# Minibinder variants against bacterial ribosomal RNA large subunit methyltransferase E

Target sequence: MAYHRKNHFKVYQVKDKFFLKAKEEGYRARSAYKLKEILEKFKIISTGFNVLDLGSAPGSFLQVISRIVGPSGKVIGIDLKKIEPFSGKEALKNITTYTGDVFDVNYLNQILGTQKFDTVTSDLMPNTTGIKFLDHDNSVDLNIAALKITRRHLKRGGSALFKIFNSNELRRFLFDAKKIFKDVKSIKPAAVRATSKEIYIVCIGYLGSSTYTCK

Starting minibinder: MENINYASSEKREKLLEILMKLKKKYANSGVKSPKDGKLYEQVIGKIALAARSGQPEEVDRVYEEGQKEKGLSPIAKKLVEELYKEVKALM

This is the structural model for those sequences.
């Protein structure tokens, strides 16, 4: 990880309550509070659920999900970056992590097989270029691809969550999502900085791959 | 959703590296026009977007349009050509 960027960001260090609260409550990142707010409003994860989390590093979503699903549930996290083990005060027994490319179909088949989940969460974001229209379009393309993974691994009736940039390009993602989910909502959590175009799309009531045809 | 190819992580990373390198080259070029800088970023961004399609002819078309941009400095046009060559080699 980029330790030099931690020191570089000392001047840019967020002084908001969510960063400090994450440190106090043992979460690896402030993004934990983004997810907590979403789950307070949308009941897409419950006790005993099995959850697939895409783009999991450093693991803050895994921490939140693990505590909600409890010992009768499980969460699998996948990221290109290694997720440090949850040990000591962070110890959580219902988390499994994999290091690999979620868009490598062979790799996903190897680790997940035909496994289905009650909920899929995606905090994926492509590396940004600083060119807004390109970054917005990359975000949509990435999430359309994440939606394909979701269709393979989400149970009928299940829910999904996607981080995406709120832009004119968002309608391409919404068009695809609305075809396969009963309901699609958006939310911008308070823990997302006001200047950020980041939002989350909550998809509810997956209709199932076998019932969707292009007839 | 059919045939929306999310290019391999390797190709996407290489394209990002090329793009960021050329953004840095422009920033160090000495051109002081903010308008030129915005046009440059728009042109290289469009080429990168076209490259994601995997269609070389789309990259060619977008490159030619960018070279016709009247507000773009000769230095910026040269860097756009460098990006185009590197993107074509990646494809």
């Amino acid at each position: 990880m980029a330790y030099h960027r931690k020191n570089h960001f000392k001047v840019y260090q967020v002084k908001d309550k969510f960063f400090l609260k994450a440190k106090e409550e043992g979460y690896r990142a402030r993004s934990a509070y983004k997810l907590k707010e979403i789950l307070e409003k949308f009941k897409i994860i419950s006790t005993g659920f099995n959850v697939l989390d895409l783009g999991s590093a450093p693991g803050s979503f895994l921490q939140v999900i693990s505590r909600i699903v409890g010992p009768s549930g499980k969460v699998i996290g996948i990221d290109l970056k290694k997720i440090e083990p949850f040990s000591g005060k962070e110890a959580l027994k219902n988390i499994t992590t994999y290091t690999g490319d979620v868009f490598d179909v062979n790799y996903l088949n190897q680790i997940l097989g035909t496994q289905k989940f009650d909920t899929v969460t995606s905090d994926l974001m492509p590396n940004t270029t600083g060119i807004k229209f390109l970054d917005h379009d990359n975000s949509v393309d990435l999430n359309i691809a994440a939606l394909k993974i979701t269709r393979r691994h989400l149970k009928r009736g299940g829910s999904a969550l996607f981080k995406i940039f709120n832009s004119n390009e968002l309608r391409r993602f919404l068009f695809d999502a609305k075809k396969i989910f009963k309901d699609v909502k958006s939310i911008k959590p308070a823990a997302v900085r006001a200047t950020s175009k980041e939002i989350y799309i909550v998809c509810i009531g997956y209709l199932g791959s076998s019932t969707y045809t292009c007839k | 959703m059919e045939n929306i190819n999310y290019a391999s992580s390797e190709k996407r990373e290489k394209l990002l590296e090329i793009l960021m390198k050329l953004k840095k080259k422009y920033a160090n070029s000495g051109v002081k026009s903010p308008k030129d800088g915005k046009l440059y970023e728009q042109v290289i961004g469009k080429i990168a977007l076209a490259a994601r399609s995997g269609q070389p002819e789309e990259v060619d078309r977008v490159y030619e349009e960018g070279q016709k941009e009247k507000g773009l400095s000769p230095i910026a046009k040269k860097l756009v050509e460098e990006l185009y060559k590197e993107v074509k080699a990646l494809m």

All structures and outcomes described here are computed predictions, and none has been checked by experiment.

Round 1. L49K+R52L alters helix 2 of the starting design, where Leu49 rests against target Leu134 and Asp137, and Arg52 forms salt bridges with target Asp137 and Asp141 and a hydrogen bond to Asn138. The pair is predicted to be strongly deleterious, so the start remains the working design. The model cannot place the variant reliably. Lost nonpolar packing, lost charge pairing or both may be responsible.

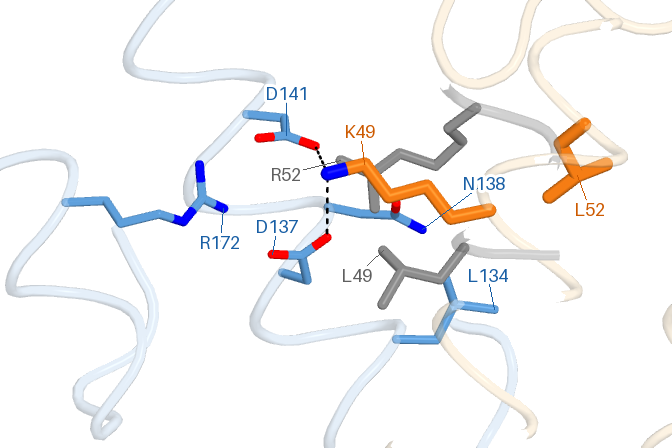
L49K+R52L near target Leu134, Asp137, Asn138 and Asp141, with old side chains in gray, new ones in orange and target residues in blue. The close-ups each come from a single predicted structure, whose polar contacts are dashed; the discussion ignores those that don't recur across predictions.

Round 2. L16H replaces a helix 1 leucine lying against the target loop at Asn127 and Thr129. The variant is predicted to bind far better and becomes the working design. His16 stays against Asn127 and hydrogen-bonds to the backbone of target Thr128. Elsewhere, target Asp101 gains a contact with binder Ser9 and a salt bridge with binder Arg12. Histidine probably suits this polar loop better and may help seat the whole helix.

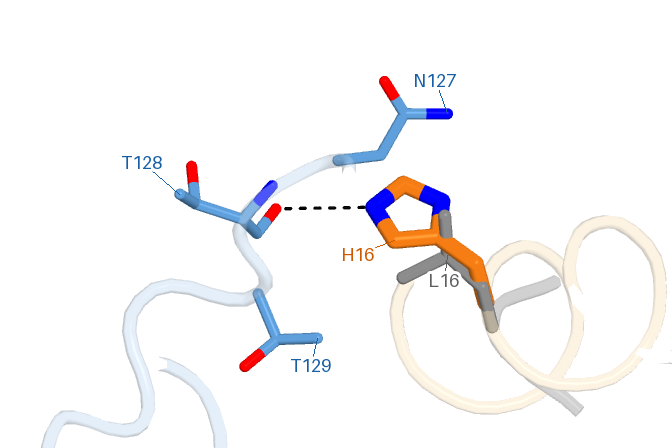
L16H beside target Asn127, Thr128 and Thr129.

Round 3. I44Y changes a helix 2 isoleucine that touches target Ile131. By the model, binding is much less likely, and Ile44 stays. No dependable bound arrangement emerges, possibly because tyrosine is too bulky for this nonpolar contact.

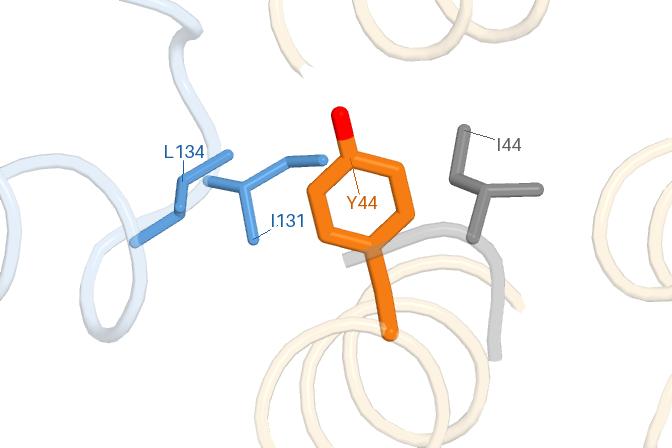
I44Y with target Ile131 and Leu134.

Round 4. I4F+H16R changes binder Ile4, a loop residue without a lasting target contact, and His16, which engages target Asn127 and Thr128. The combination is predicted to bind worse and is dropped. Phe4 only grazes target Asp141. Arg16 keeps the backbone hydrogen bond and lies along target residues 127 to 129, but binder Ser9 loses its packing and Arg12 its salt bridge at target Asp101, and binder Glu41 leaves target Ile131. Those losses may explain the result, though neither mutation is tested alone.

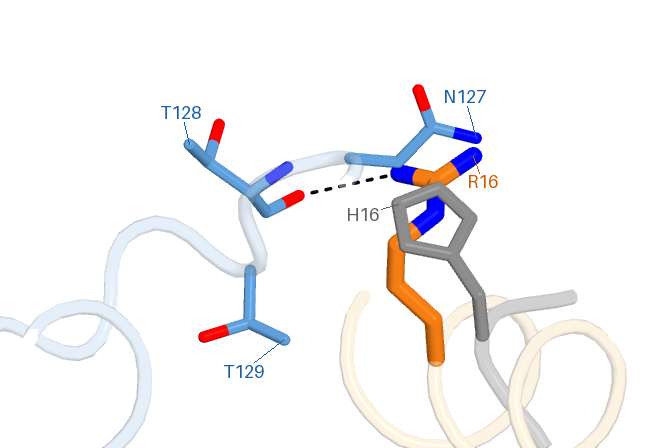
H16R beside target Asn127, Thr128 and Thr129.

Round 5. H16N+G45V replaces the same histidine along with Gly45, which lightly brushes target Ile131, Phe133 and Leu134 from helix 2. The predicted effect is strongly deleterious, and the working design is unchanged. Asn16 hydrogen-bonds to target Asn138 and the Asn127 backbone, while Val45 meets Phe133 and Leu134. However, the Ser9 packing and Arg12 salt bridge to target Asp101 disappear again, as does the hydrogen bond from binder Lys23 to target Thr129. The new contacts seem to come at the expense of more useful ones.

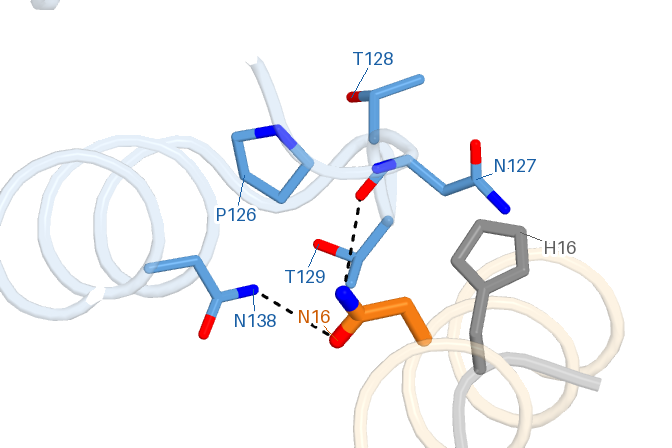
H16N with target Pro126 to Thr129 and Asn138.

Round 6. L22F+A48I enlarges Leu22 in helix 1, which has no consistent target partner, and Ala48 in helix 2, which touches target Leu134. The model rates this variant less likely to bind, so it is set aside. Phe22 finds no partner either, and Ile48 still touches Leu134. Binder Tyr40 reaches target Ile131 and binder Arg12 hydrogen-bonds to target Asn138, but Ser9 and Arg12 both let go of target Asp101, plausibly the main cost.

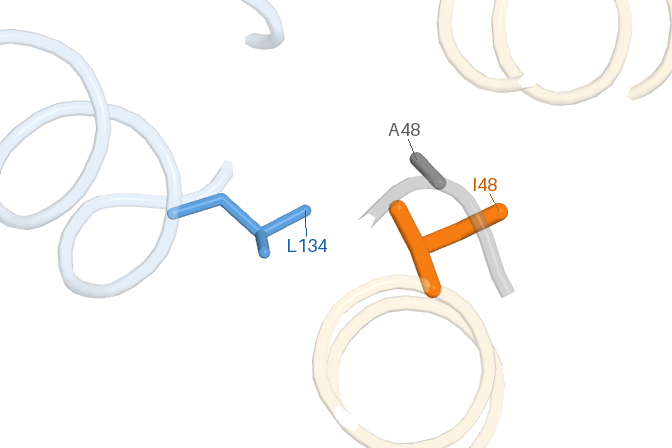
A48I next to target Leu134.

Round 7. S9A+Q42Y changes Ser9 in helix 1, which contacts target Leu80 and Asp101, and Gln42 in helix 2, which scarcely reaches target Phe133. The pair is predicted to be beneficial, and both mutations join the working design. Ala9 preserves the backbone hydrogen bond to Asp101, which needs no serine hydroxyl, and Tyr42 settles against Phe133. The added aromatic contact is a reasonable explanation, but the two contributions cannot be separated.

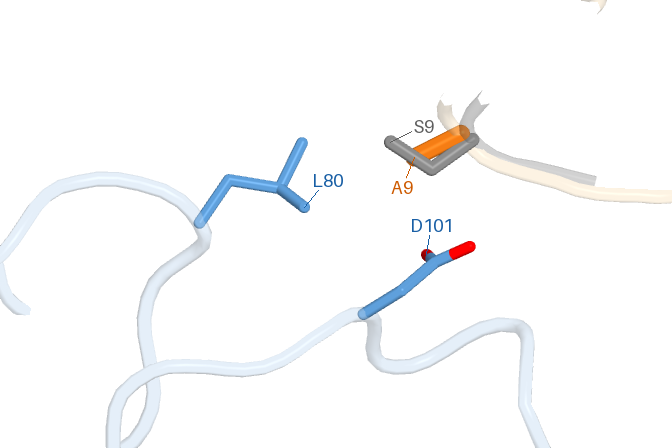
S9A with target Leu80 and Asp101.

Round 8. A48M lengthens the binder side chain that rests on target Leu134. It is predicted to be neutral and is not kept. Met48 touches the same leucine. Binder Tyr6 and Leu19 pick up target Asp141 and Thr129, respectively, while binder His16 loses its hydrogen bond to target Thr128. Extra bulk here appears to offer no net gain.

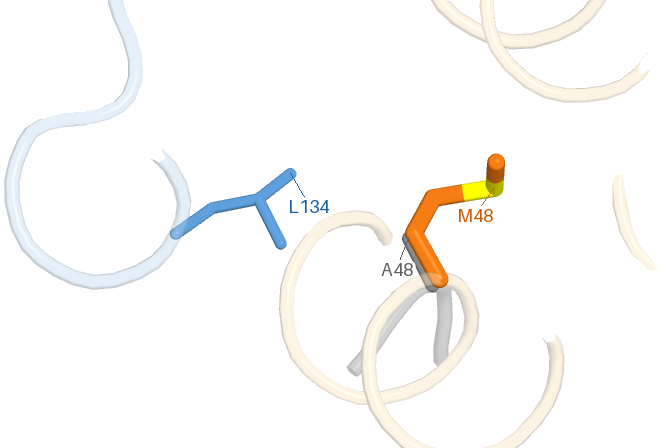
A48M next to target Leu134.

Round 9. A9M+R12L changes the binder residues at target Asp101: Ala9, with its backbone hydrogen bond, and Arg12, with its salt bridge. Predicted binding is far worse, and both mutations are discarded. Met9 keeps the hydrogen bond and extends to target Phe103 and Leu142, but Leu12 holds no lasting contact and the binder shifts on the target. Loss of the salt bridge is a likely cause, consistent with rounds 4 to 6, although the larger methionine could contribute.

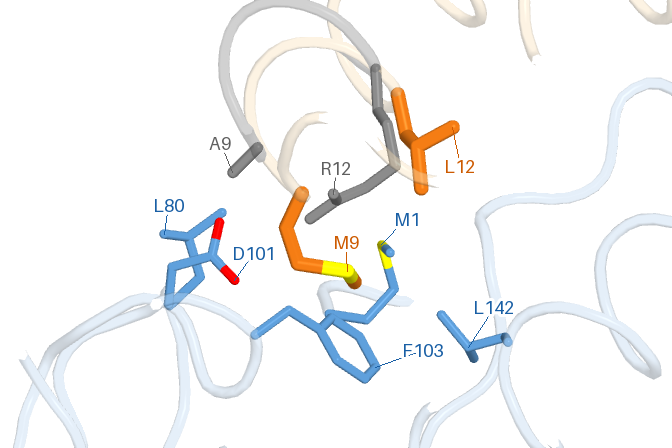
A9M+R12L among target Leu80, Asp101, Phe103 and Leu142.

Round 10. M20Q+A48I changes Met20 in helix 1, which leans on target Thr129, and Ala48, beside target Leu134. By the model, binding is about equally likely, so the working design stands. Gln20 hydrogen-bonds to the Thr129 backbone, while Ile48 has no regular partner. The binder repositions, bringing Glu2 and Ile4 against target Lys148 and pairing Glu2 with target Arg151. These gains may offset the loss of the His16 hydrogen bond to target Thr128 and the Ile44 contact with target Ile131.

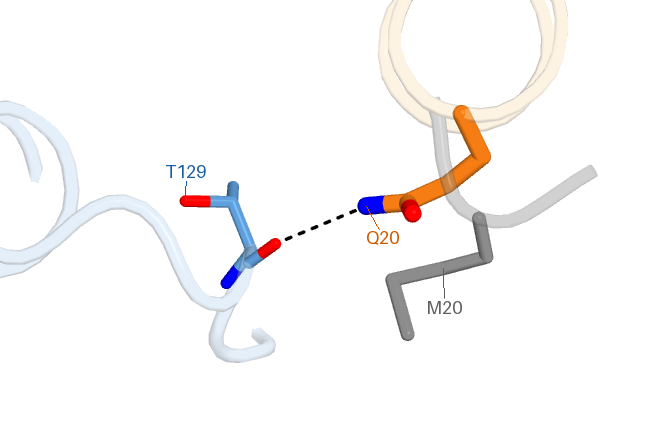
M20Q beside target Thr129.

Round 11. E41G removes a helix 2 side chain that lies against target Ile131. The mutation is predicted to be deleterious, and Glu41 is retained. Gly41 hardly reaches the isoleucine. The cost probably reflects lost packing, perhaps compounded by glycine's tendency to destabilize helices.

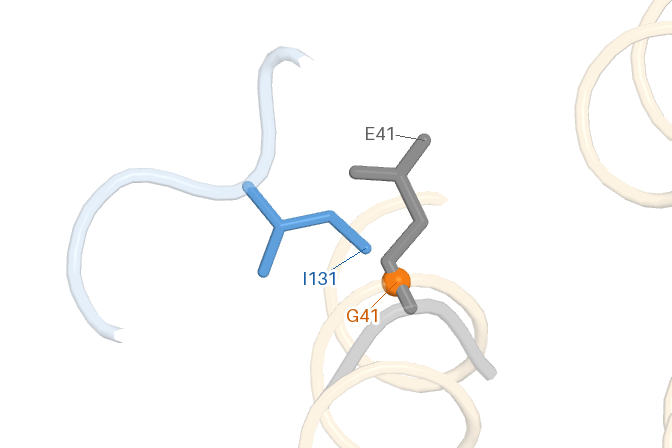
E41G next to target Ile131.

Round 12. H16E puts an acid in place of the histidine that contacts target Asn127 and the Thr128 backbone. The variant is predicted to bind far worse, so His16 stays. The model settles on no clear complex, leaving no contacts to explain the result. One possibility is that a carboxylate, unable to donate a hydrogen bond, sits poorly beside the loop's carbonyl groups.

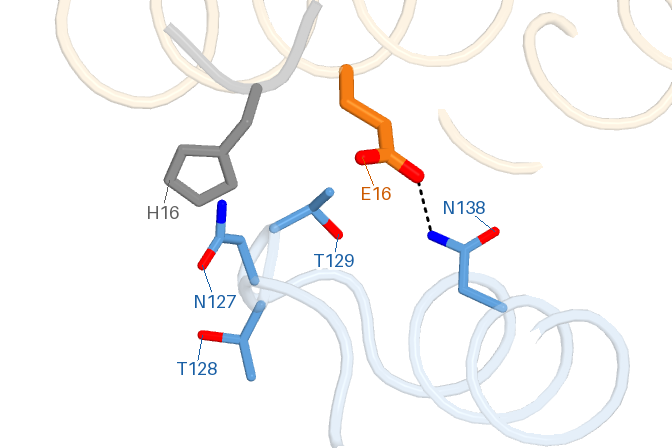
H16E with target Asn127, Thr128, Thr129 and Asn138.

Round 13. S53R replaces a helix 2 serine that has no sustained contact with the target. The change is predicted to be strongly beneficial and enters the working design. Arg53 forms salt bridges with target Asp137 and Asp141, which apparently outweigh any repulsion from nearby target Arg172. Binder Met1, Tyr6 and Leu19 also gain contacts with target Lys148, Asp141 and Thr129, respectively, while binder Ala48 leaves target Leu134.

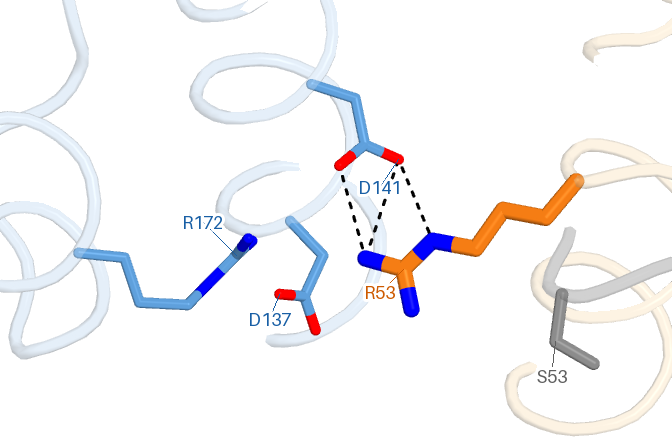
S53R with target Asp137, Asp141 and Arg172.

Round 14. K23L+R52Y changes Lys23 in helix 1, which hydrogen-bonds to the target's Thr129 backbone and touches its Ile131, and Arg52, which now engages target Asn138 rather than the aspartates. The predicted effect is neutral, and neither mutation is adopted. Leu23 keeps the Ile131 contact, Tyr52 lies against target Leu134 and Asn138, and binder Met1 reaches target Ile144. Packing may compensate for the lost hydrogen bonds, and Arg52 is probably replaceable because Arg53 now pairs with the acids.

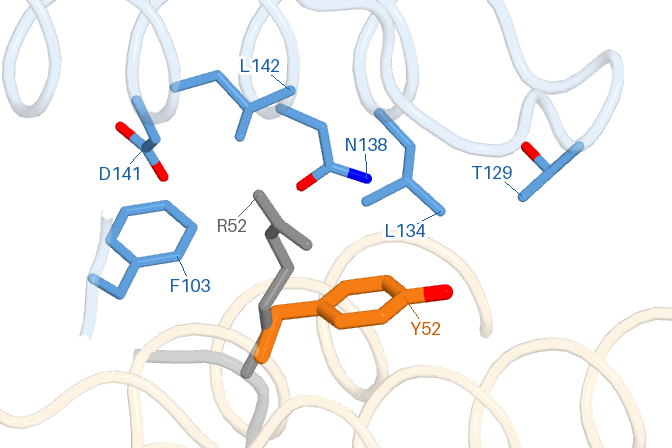
R52Y among target Phe103, Leu134, Asn138 and Asp141.

Round 15. Y42W enlarges the binder's aromatic ring at target Phe133. The variant is predicted to bind about as well, and Tyr42 is kept. Trp42 rests on the same phenylalanine, suggesting that either ring serves.

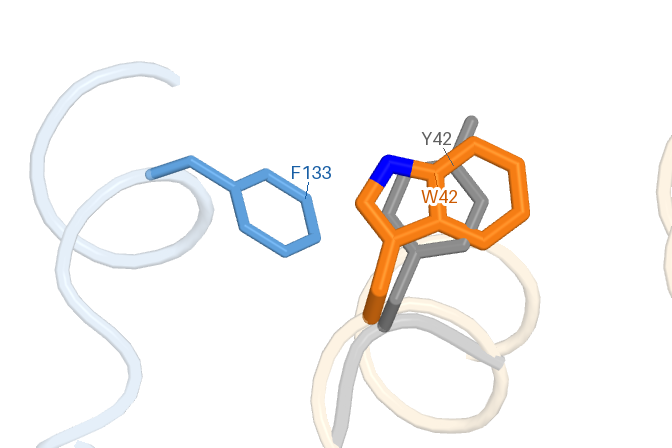
Y42W beside target Phe133.

The best design overall is the one from round 13, carrying S9A+L16H+Q42Y+S53R. It is predicted to bind far better than the start, and its interface is modelled with confidence.

Final sequence: MENINYASAEKREKLHEILMKLKKKYANSGVKSPKDGKLYEYVIGKIALAARRGQPEEVDRVYEEGQKEKGLSPIAKKLVEELYKEVKALM

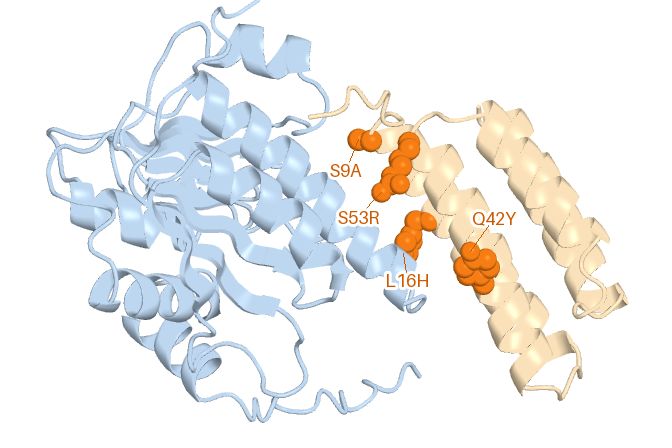
The whole final complex, with the target in pale blue, the binder in pale orange and side chains that differ from the start as orange spheres.

The predictions favor a binder that meets the target's acidic sites with arginines: Arg12 at target Asp101, and Arg53 at target Asp137 and Asp141. Against the target's polar loop at Asn127 and Thr128, they favor histidine at binder position 16. Leucine and glutamate fare far worse there, while arginine and asparagine appear only in double mutants that also lose ground. The Thr128 hydrogen bond alone does not explain this preference, since Arg16 retains it and neutral variants lose it.

Around target Ile131, Phe133 and Leu134, the model favors well-fitted packing, supplied by binder Glu41, Ile44 and Leu49 and an aromatic ring at position 42. Binder Leu19, Met20 and Lys23 cover target Thr129, though positions 20 and 23 appear tolerant, as does 52 with Arg53 present. Enlarging Ala48 brings no predicted benefit. The predictions argue against tyrosine at 44, glycine at 41, the L49K+R52L pair, and changes that pull Arg12 away from target Asp101, even when they add contacts elsewhere.